Editing a nanobody against bacterial flavohemoprotein

Target, bacterial flavohemoprotein: MTPTEIGLVQGSFDAVKPIADKAAELFYGRLFDIAPEVKPLFSGDMEEQGRKLMKTLTIAVAGLNDLNSLVPVVQKLGQGHVAYGVKPEHYDKVGAALLWTLEQGLGEAYTPDVDAAWKHTYQILSDTMIGAAYGQAAE

Starting nanobody, numbered sequentially along the chain: QLQLVESGGGLVQAGGSMRLSCAASGTLEPAAMGWHRQAPGKQRELVAKILGSYIDYDDSVKGRFTISRDNTKNTVYLQMNSLKVEDTAVYYCAAIPYFSRSGRYWGQGTQVTVSS

This is the structural model for those sequences.
Amino acid sequence: MTPTEIGLVQGSFDAVKPIADKAAELFYGRLFDIAPEVKPLFSGDMEEQGRKLMKTLTIAVAGLNDLNSLVPVVQKLGQGHVAYGVKPEHYDKVGAALLWTLEQGLGEAYTPDVDAAWKHTYQILSDTMIGAAYGQAAE
Amino acid sequence: QLQLVESGGGLVQAGGSMRLSCAASGTLEPAAMGWHRQAPGKQRELVAKILGSYIDYDDSVKGRFTISRDNTKNTVYLQMNSLKVEDTAVYYCAAIPYFSRSGRYWGQGTQVTVSS
């Protein structure tokens, strides 16, 4: 990732952090709308799930300046998702819900460069998680 | 309802400096903030923006203008150095509150005139 892309992601995420509860609500609402099949994978208190999501995103976004240190953390996260029944195809739906939520939150500030930077970031994160969880088991 | 009030404009000679201020009325809200300008007979154009910690400038003002924000005073600033005659315009403050249906807010504008 370029320094500009990292700056766009970290800057826009700083805008979302103060309103994390609303962002999580929008995210899960969108996710379950476009991918109702993943809803059973989320058990328990959805407010707690929202806090965990925001904590995880905070760590991942803050770590973009040092991908070598971030990769092992993201790999472990991907491996842990297997226990919840997460499959590789679910990551596309999660990505779509995330990008939609950011667009809703930023409005006119969600410019094409912000969109492209988040898409690139999410591809790196999701590829890392999928590779760690499923890459050695692939036929 | 958010209201934005610009100040600090006026007449300045080319090569000079000027600082614009934009005060927001009401309580502090998380928002993207920026400055736009509109020269006579031209479209309003973005000059500088702040999105969280990300700052960007139009190429025509890079290295000459600096945008900053003081969240404790609910205020955004534009420091303009090495002013040129082509910087003459009405300068508008803009805000886009995050997760708000209100959309973009504009101030009334402040005139900046750069004489040769």
């Amino acid at each position: 990732m370029t320094p500009t892309e990292i700056g766009l992601v970290q800057g826009s995420f700083d805008a979302v952090k103060p309103i994390a509860d609303k962002a999580a609500e929008l995210f899960y609402g969108r996710l379950f709308d476009i991918a109702p099949e993943v809803k059973p994978l989320f058990s328990g208190d959805m407010e707690e799930q929202g806090r965990k999501l925001m904590k995880t995103l905070t760590i991942a976004v803050a770590g973009l300046n040092d991908l070598n240190s971030l990769v092992p953390v993201v790999q472990k996260l991907g491996q842990g998702h297997v226990a919840y029944g997460v499959k590789p195809e679910h990551y596309d739906k999660v990505g779509a819900a995330l990008l939609w939520t950011l667009e809703q939150g930023l409005g006119e500030a969600y410019t094409p460069d912000v969109d492209a930077a988040w898409k690139h970031t999410y591809q790196i994160l999701s590829d890392t998680m999928i590779g760690a969880a499923y890459g050695q088991a692939a036929e | 309802q958010l209201q934005l009030v610009e100040s600090g404009g006026g007449l300045v000679q080319a090569g000079g400096s000027m600082r614009l201020s934009c005060a927001a009325s009401g309580t502090l809200e998380p928002a993207a903030m920026g400055w736009h300008r509109q020269a006579p007979g031209k479209q309003r154009e973005l000059v500088a923006k702040i999105l969280g910690s990300y700052i960007d400038y139009d190429d025509s003002v890079k290295g000459r203008f600096t945008i900053s924000r003081d969240n404790t005073k609910n205020t955004v600033y534009l420091q303009m150095n090495s002013l040129k005659v082509e910087d003459t315009a009405v300068y508008y403050c803009a805000a886009i509150p995050y997760f708000s249906r209100s959309g973009r807010y504009w101030g009334q504008g402040t005139q900046v005139t750069v004489s040769s």

All structures and binding changes described here are computed predictions, not experimental observations.

1. What does G52->S in the binder's CDR2 do? Prediction: The mutant ranks lower than the starting design. Serine adds a small polar side chain and restricts a backbone that glycine leaves flexible. Neither design has a reliable placement on the target, so no contact explains the difference.

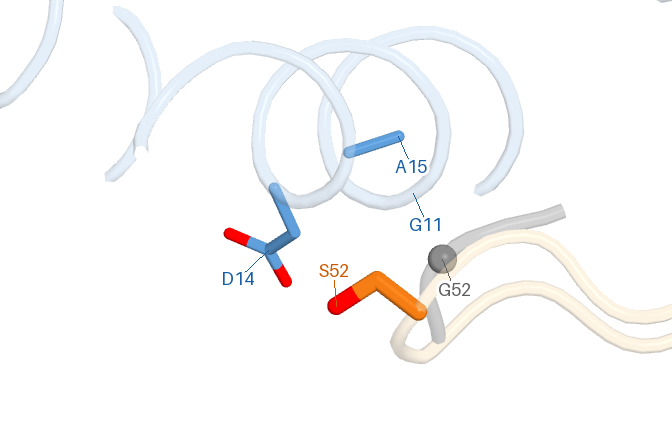
G52->S is shown with target G11, D14 and A15, with the old side chain gray, the new one orange and target residues blue. Dashes in these pictures mark polar contacts in a single prediction; the text counts only contacts that most of the models share.

2. How does L51->R/G52->L/I96->L/R104->L, spanning CDR2 and CDR3, fare? Prediction: The combination is predicted to be deleterious. It adds bulk and a positive charge to CDR2 while taking a positive charge from CDR3. The binding geometry stays uncertain, and no single edit can be blamed.

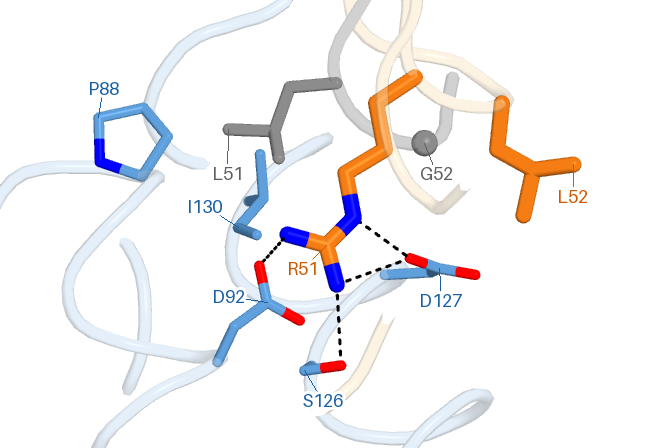
L51->R/G52->L is shown with target P88, D92, S126, D127 and I130, the old binder overlaid on the new pose.

3. What about I96->L alone, in CDR3? Prediction: Modelled binding is weaker than for the starting design. Leucine keeps the size and hydrophobicity of isoleucine but branches farther from the backbone. Shape may matter here, though there are no dependable contacts to confirm it.

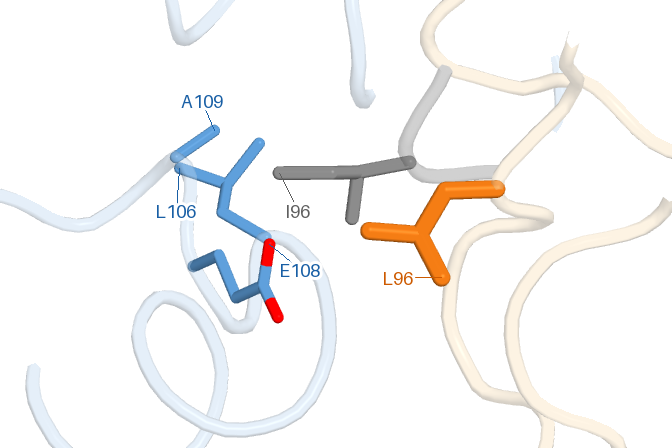
I96->L is shown with target L106, E108 and A109.

4. What follows from the charge reversal D56->K in CDR2? Prediction: The edit is predicted to be harmful. A short acidic side chain becomes a long basic one, but neither can be assigned a partner on the target.

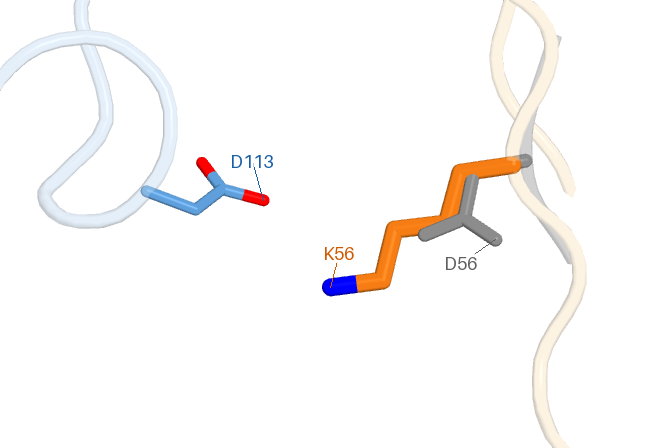
D56->K is shown with target D113.

5. How does R104->P in CDR3 compare? Prediction: It ranks lower than the starting design. Proline removes a positive charge and constrains the backbone. Either could be costly, and the uncertain models cannot separate the two.

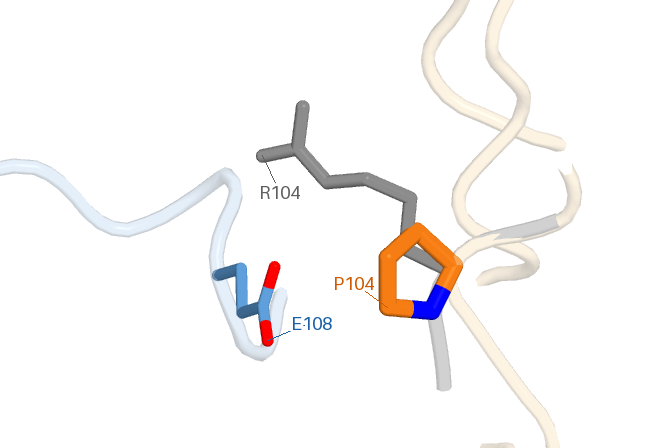
R104->P is shown with target E108.

6. What is the effect of L51->S in CDR2? Prediction: Predicted binding is weaker. Serine gives up leucine's hydrophobic surface for a small hydroxyl group. That loss is a possible cause, although the binder has no settled position before or after.

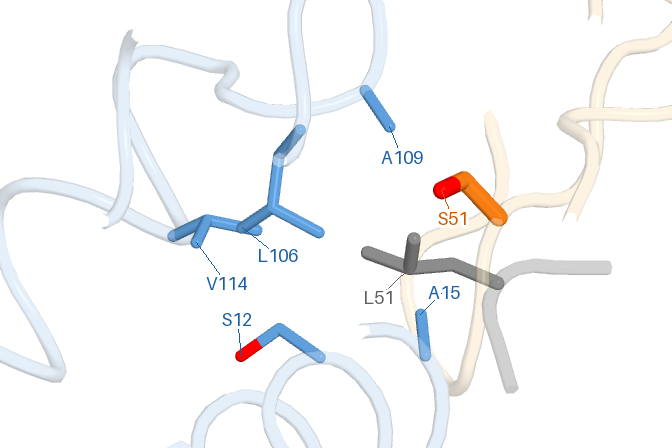
L51->S is shown with target S12, A15, L106, A109 and V114.

7. What happens with F99->V in CDR3? Prediction: This edit is predicted to be deleterious. Valine is still hydrophobic but lacks the reach and flat face of the aromatic ring. The models are too uncertain to show what, if anything, it stops touching.

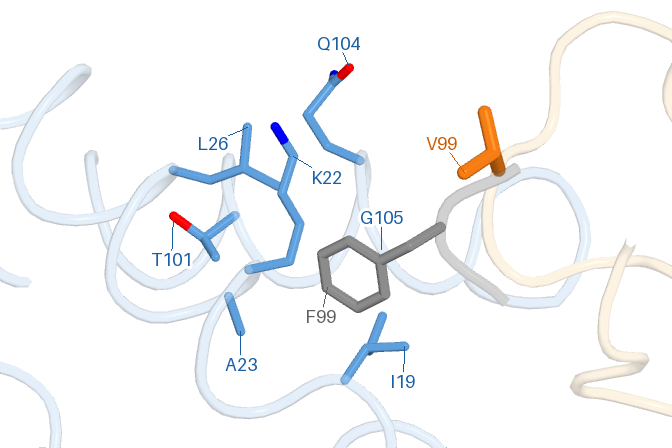
F99->V is shown with target residues including I19, K22, L26, Q104 and G105.

8. How does the binder respond to L51->N? Prediction: The mutant ranks lower. Asparagine is near leucine in size but polar. Together with the serine result, this suggests that binder position 51 prefers a hydrophobic side chain, an inference made without reliable contacts.

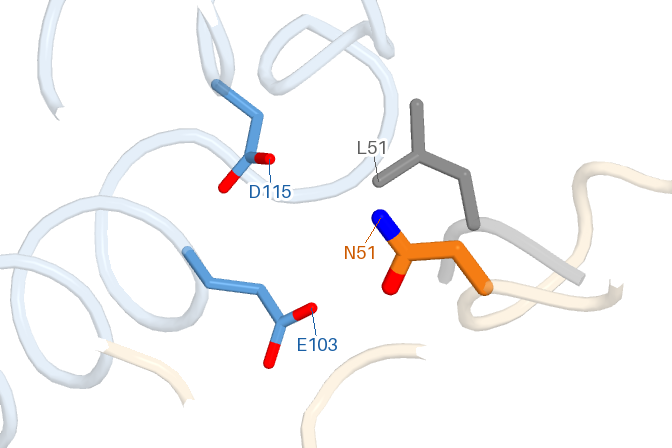
L51->N is shown with target E103 and D115, the old binder overlaid on the new pose.

9. What does S53->Y in CDR2 do? Prediction: It is predicted to be harmful. Tyrosine keeps a hydroxyl but carries it at the far end of a large ring. The bulk may fit poorly, but neither design docks clearly enough to tell.

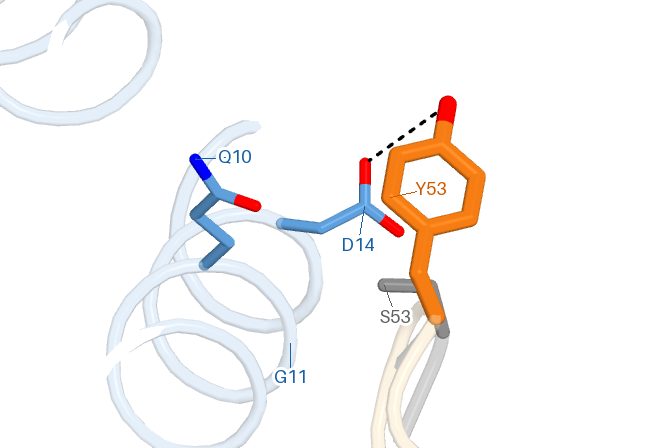
S53->Y is shown with target Q10, G11 and D14.

10. How does S53->Y/Y54->K/I96->V/F99->Q fare? Prediction: Computed binding is weaker than for the starting design. CDR2 gains one ring and trades another for a positive charge, while CDR3 loses hydrophobic bulk. S53->Y ranks lower alone, but with no trustworthy pose the share of each edit here is unknown.

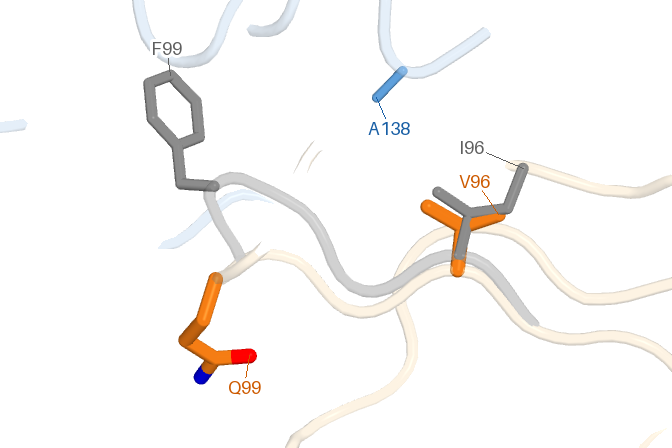
I96->V/F99->Q is shown with target A138, the old binder overlaid on the new pose.

11. What comes of G52->L/Y54->N/Y98->R/R104->S? Prediction: The set ranks lower. CDR2 and CDR3 each lose a tyrosine, a flexible glycine becomes leucine, and a positive charge moves within CDR3. The placement remains unresolved, so contacts offer no explanation.

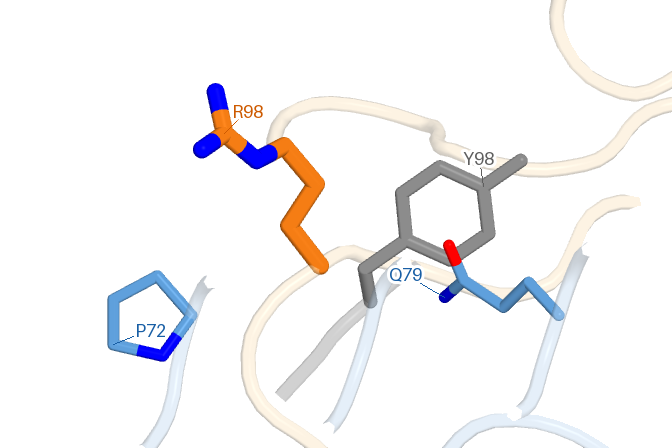
Y98->R is shown with target P72 and Q79, the old binder overlaid on the new pose.

12. What about S53->I in CDR2? Prediction: The edit is predicted to be deleterious, and the starting design remains the best design so far. Isoleucine, like tyrosine, is larger and more hydrophobic than serine. Binder position 53 may therefore suit a small polar residue, though these models define no contact for it.

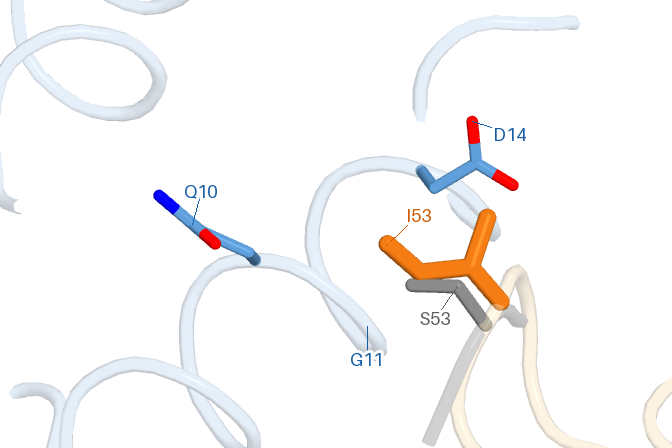
S53->I is shown with target Q10, G11 and D14.

13. What is the effect of Y98->M in CDR3? Prediction: Predicted binding is far stronger, and the edit is carried forward. With tyrosine the binder has no reliable placement, whereas with methionine it takes a defined one, M98 nestling against target V16, I19, G105 and L106. A flexible, unbranched, nonpolar side chain plausibly fits this hydrophobic patch better than a rigid ring bearing a hydroxyl.

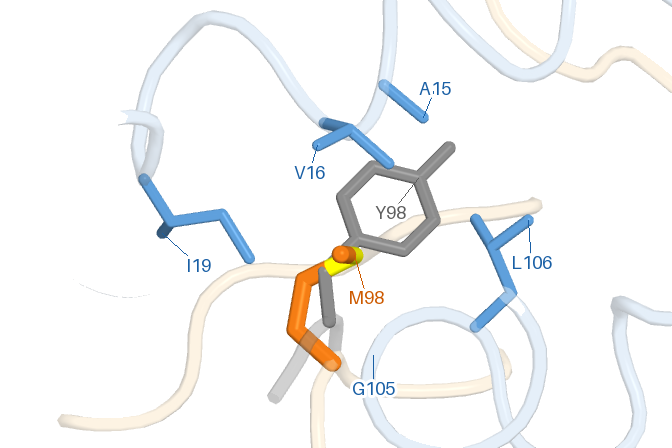
Y98->M is shown with target A15, V16, I19, G105 and L106.

14. What happens when D56->R is added in CDR2? Prediction: The mutant ranks far lower than the best design so far, and the edit is dropped. Binder D56 has no consistent contact with the target, yet with arginine the defined pose is lost. No broken contact at this position accounts for so large an effect.

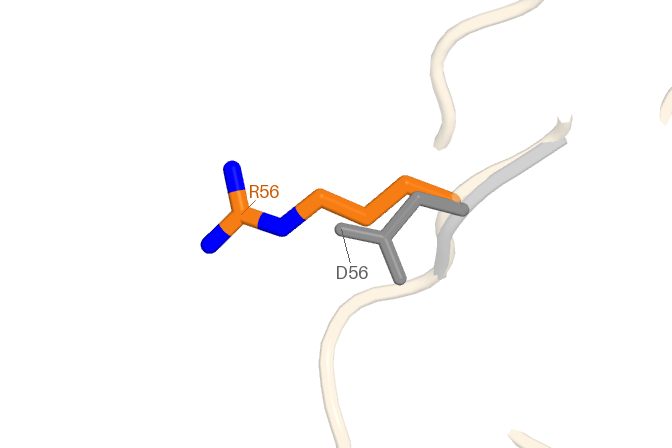
D56->R is shown with the mutant overlaid on the earlier pose and no target residue near enough to draw.

15. How does L28->F in CDR1 compare? Prediction: It is predicted to be beneficial and joins Y98->M in the best design so far. Neither leucine nor phenylalanine here touches the target consistently. Elsewhere, binder E29 gains packing against target I19, binder A31 against target L106, and binder M98 against target A15, while binder L51 loses its contact with target G11. The gain seems indirect, perhaps through a shift in how CDR1 sits.

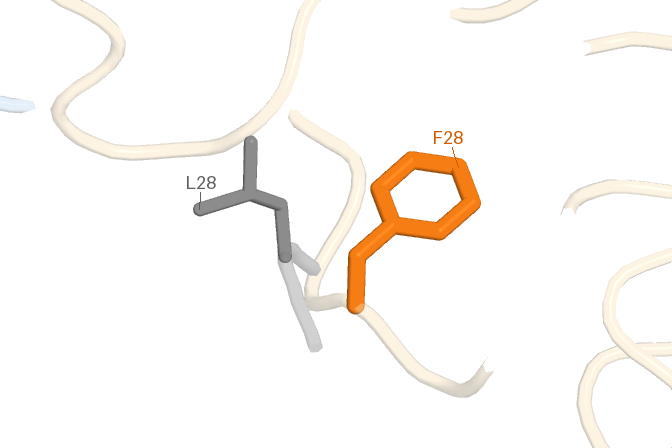
L28->F is shown with no target residue near enough to draw.

16. What does E29->F/A32->L/M98->Y/R104->D, across CDR1 and CDR3, do? Prediction: Modelled binding is far weaker, and none of the edits is kept. Beforehand, binder E29 rests on target I19, binder A32 grazes target A109, binder M98 occupies the hydrophobic patch, and binder R104 forms a salt bridge with target E108. Afterward the binder has no dependable placement. Restoring tyrosine undoes the edit of mutant 13, making it a likely contributor, and aspartate could repel target E108, but this mutant does not separate the effects.

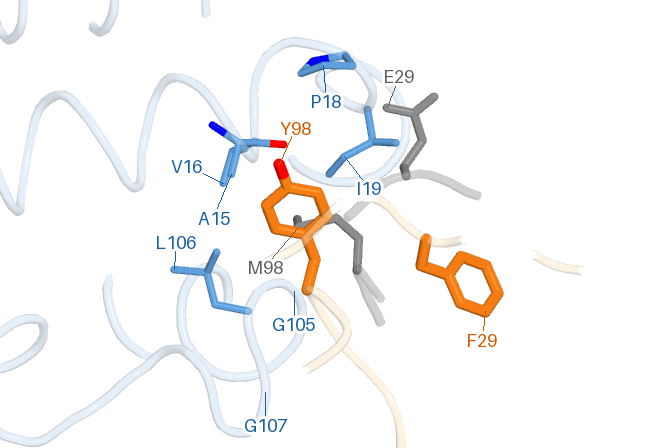
E29->F/M98->Y is shown with target residues including A15, V16, P18, I19 and L106, the mutant overlaid on the earlier pose.

17. How does P30->I/A32->E/D56->R/I96->V, involving all three CDRs, fare? Prediction: The combination is predicted to be helpful, and all four edits are carried forward. Binder P30 brushes target A15, whereas I30 has no lasting contact. Binder E32 lies against target A109, which the shorter alanine only grazes. Binder R56 just reaches target D113, where aspartate has no steady partner, and binder V96 keeps isoleucine's packing against target E108 and A109. Elsewhere, binder L51 regains target G11 and binder A31 loses target L106. No edit can be credited alone. Since D56->R by itself ranks far lower in mutant 14, its effect may depend on the surrounding sequence or be outweighed here.

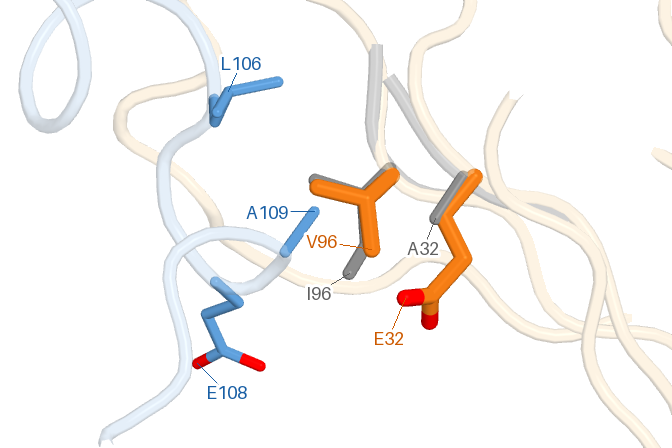
A32->E/I96->V is shown with target L106, E108 and A109.

18. What follows from F99->H in CDR3? Prediction: The mutant ranks lower than the best design so far, so phenylalanine stays. Binder F99 lies against target I19, K22, L26, Q104 and G105, and its backbone hydrogen-bonds to that of G105. Histidine keeps the hydrogen bond but packs only against target K22, and binder E32 also loses its packing with target A109. As valine ranks lower here too, the site appears to favor a side chain that is both large and hydrophobic.

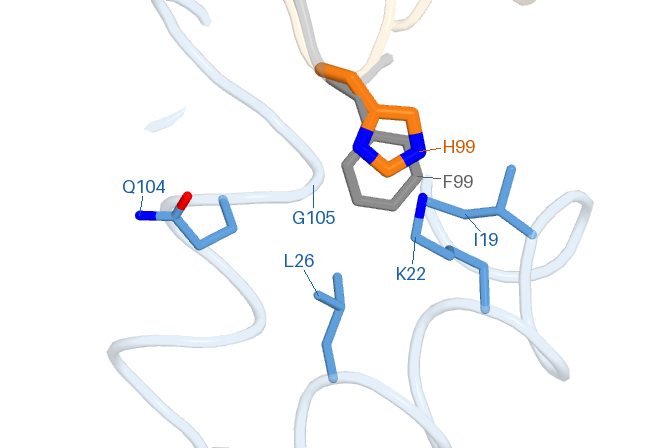
F99->H is shown with target I19, K22, L26, Q104 and G105.

The best design overall is mutant 17, which carries L28->F/P30->I/A32->E/D56->R/I96->V/Y98->M. It ranks far higher than the starting design, and its interface is predicted with confidence.

Final sequence: QLQLVESGGGLVQAGGSMRLSCAASGTFEIAEMGWHRQAPGKQRELVAKILGSYIRYDDSVKGRFTISRDNTKNTVYLQMNSLKVEDTAVYYCAAVPMFSRSGRYWGQGTQVTVSS

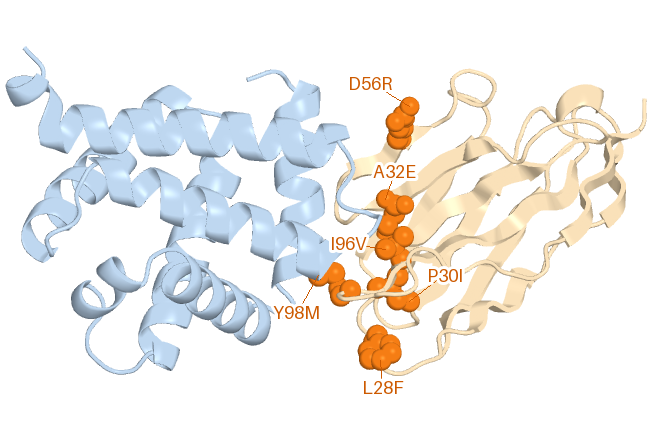
The final complex is shown with the target pale blue, the binder pale orange and the side chains that differ from the start as orange spheres.

What does this target want from a binder? The predictions favor a hydrophobic CDR3 anchor. Methionine at binder position 98 covers target A15, V16, I19, G105 and L106, and phenylalanine at 99 extends that packing to target K22, L26 and Q104 while making a backbone hydrogen bond to target G105. Nearby, a beta-branched valine or isoleucine at binder position 96 meets target E108 and A109, and binder R104 pairs its positive charge with target E108.

In CDR2, the predictions favor hydrophobic L51 against target G11 and S12, glycine at binder position 52, and small polar S53 hydrogen-bonding to target D14. Binder Y54 lies on target G7 and L8, while in CDR1 binder E29 and E32 rest on target I19 and A109 respectively, although none of these three is tested alone. Phenylalanine is favored at binder position 28 despite having no steady contact.

The predictions disfavor tyrosine at binder position 98, valine or histidine at 99, leucine at 96, proline at 104, polar residues at 51, serine at 52 and bulky residues at 53. A positive charge at binder position 56 calls for caution, since it ranks lower as a lone edit and is kept only as part of a combination.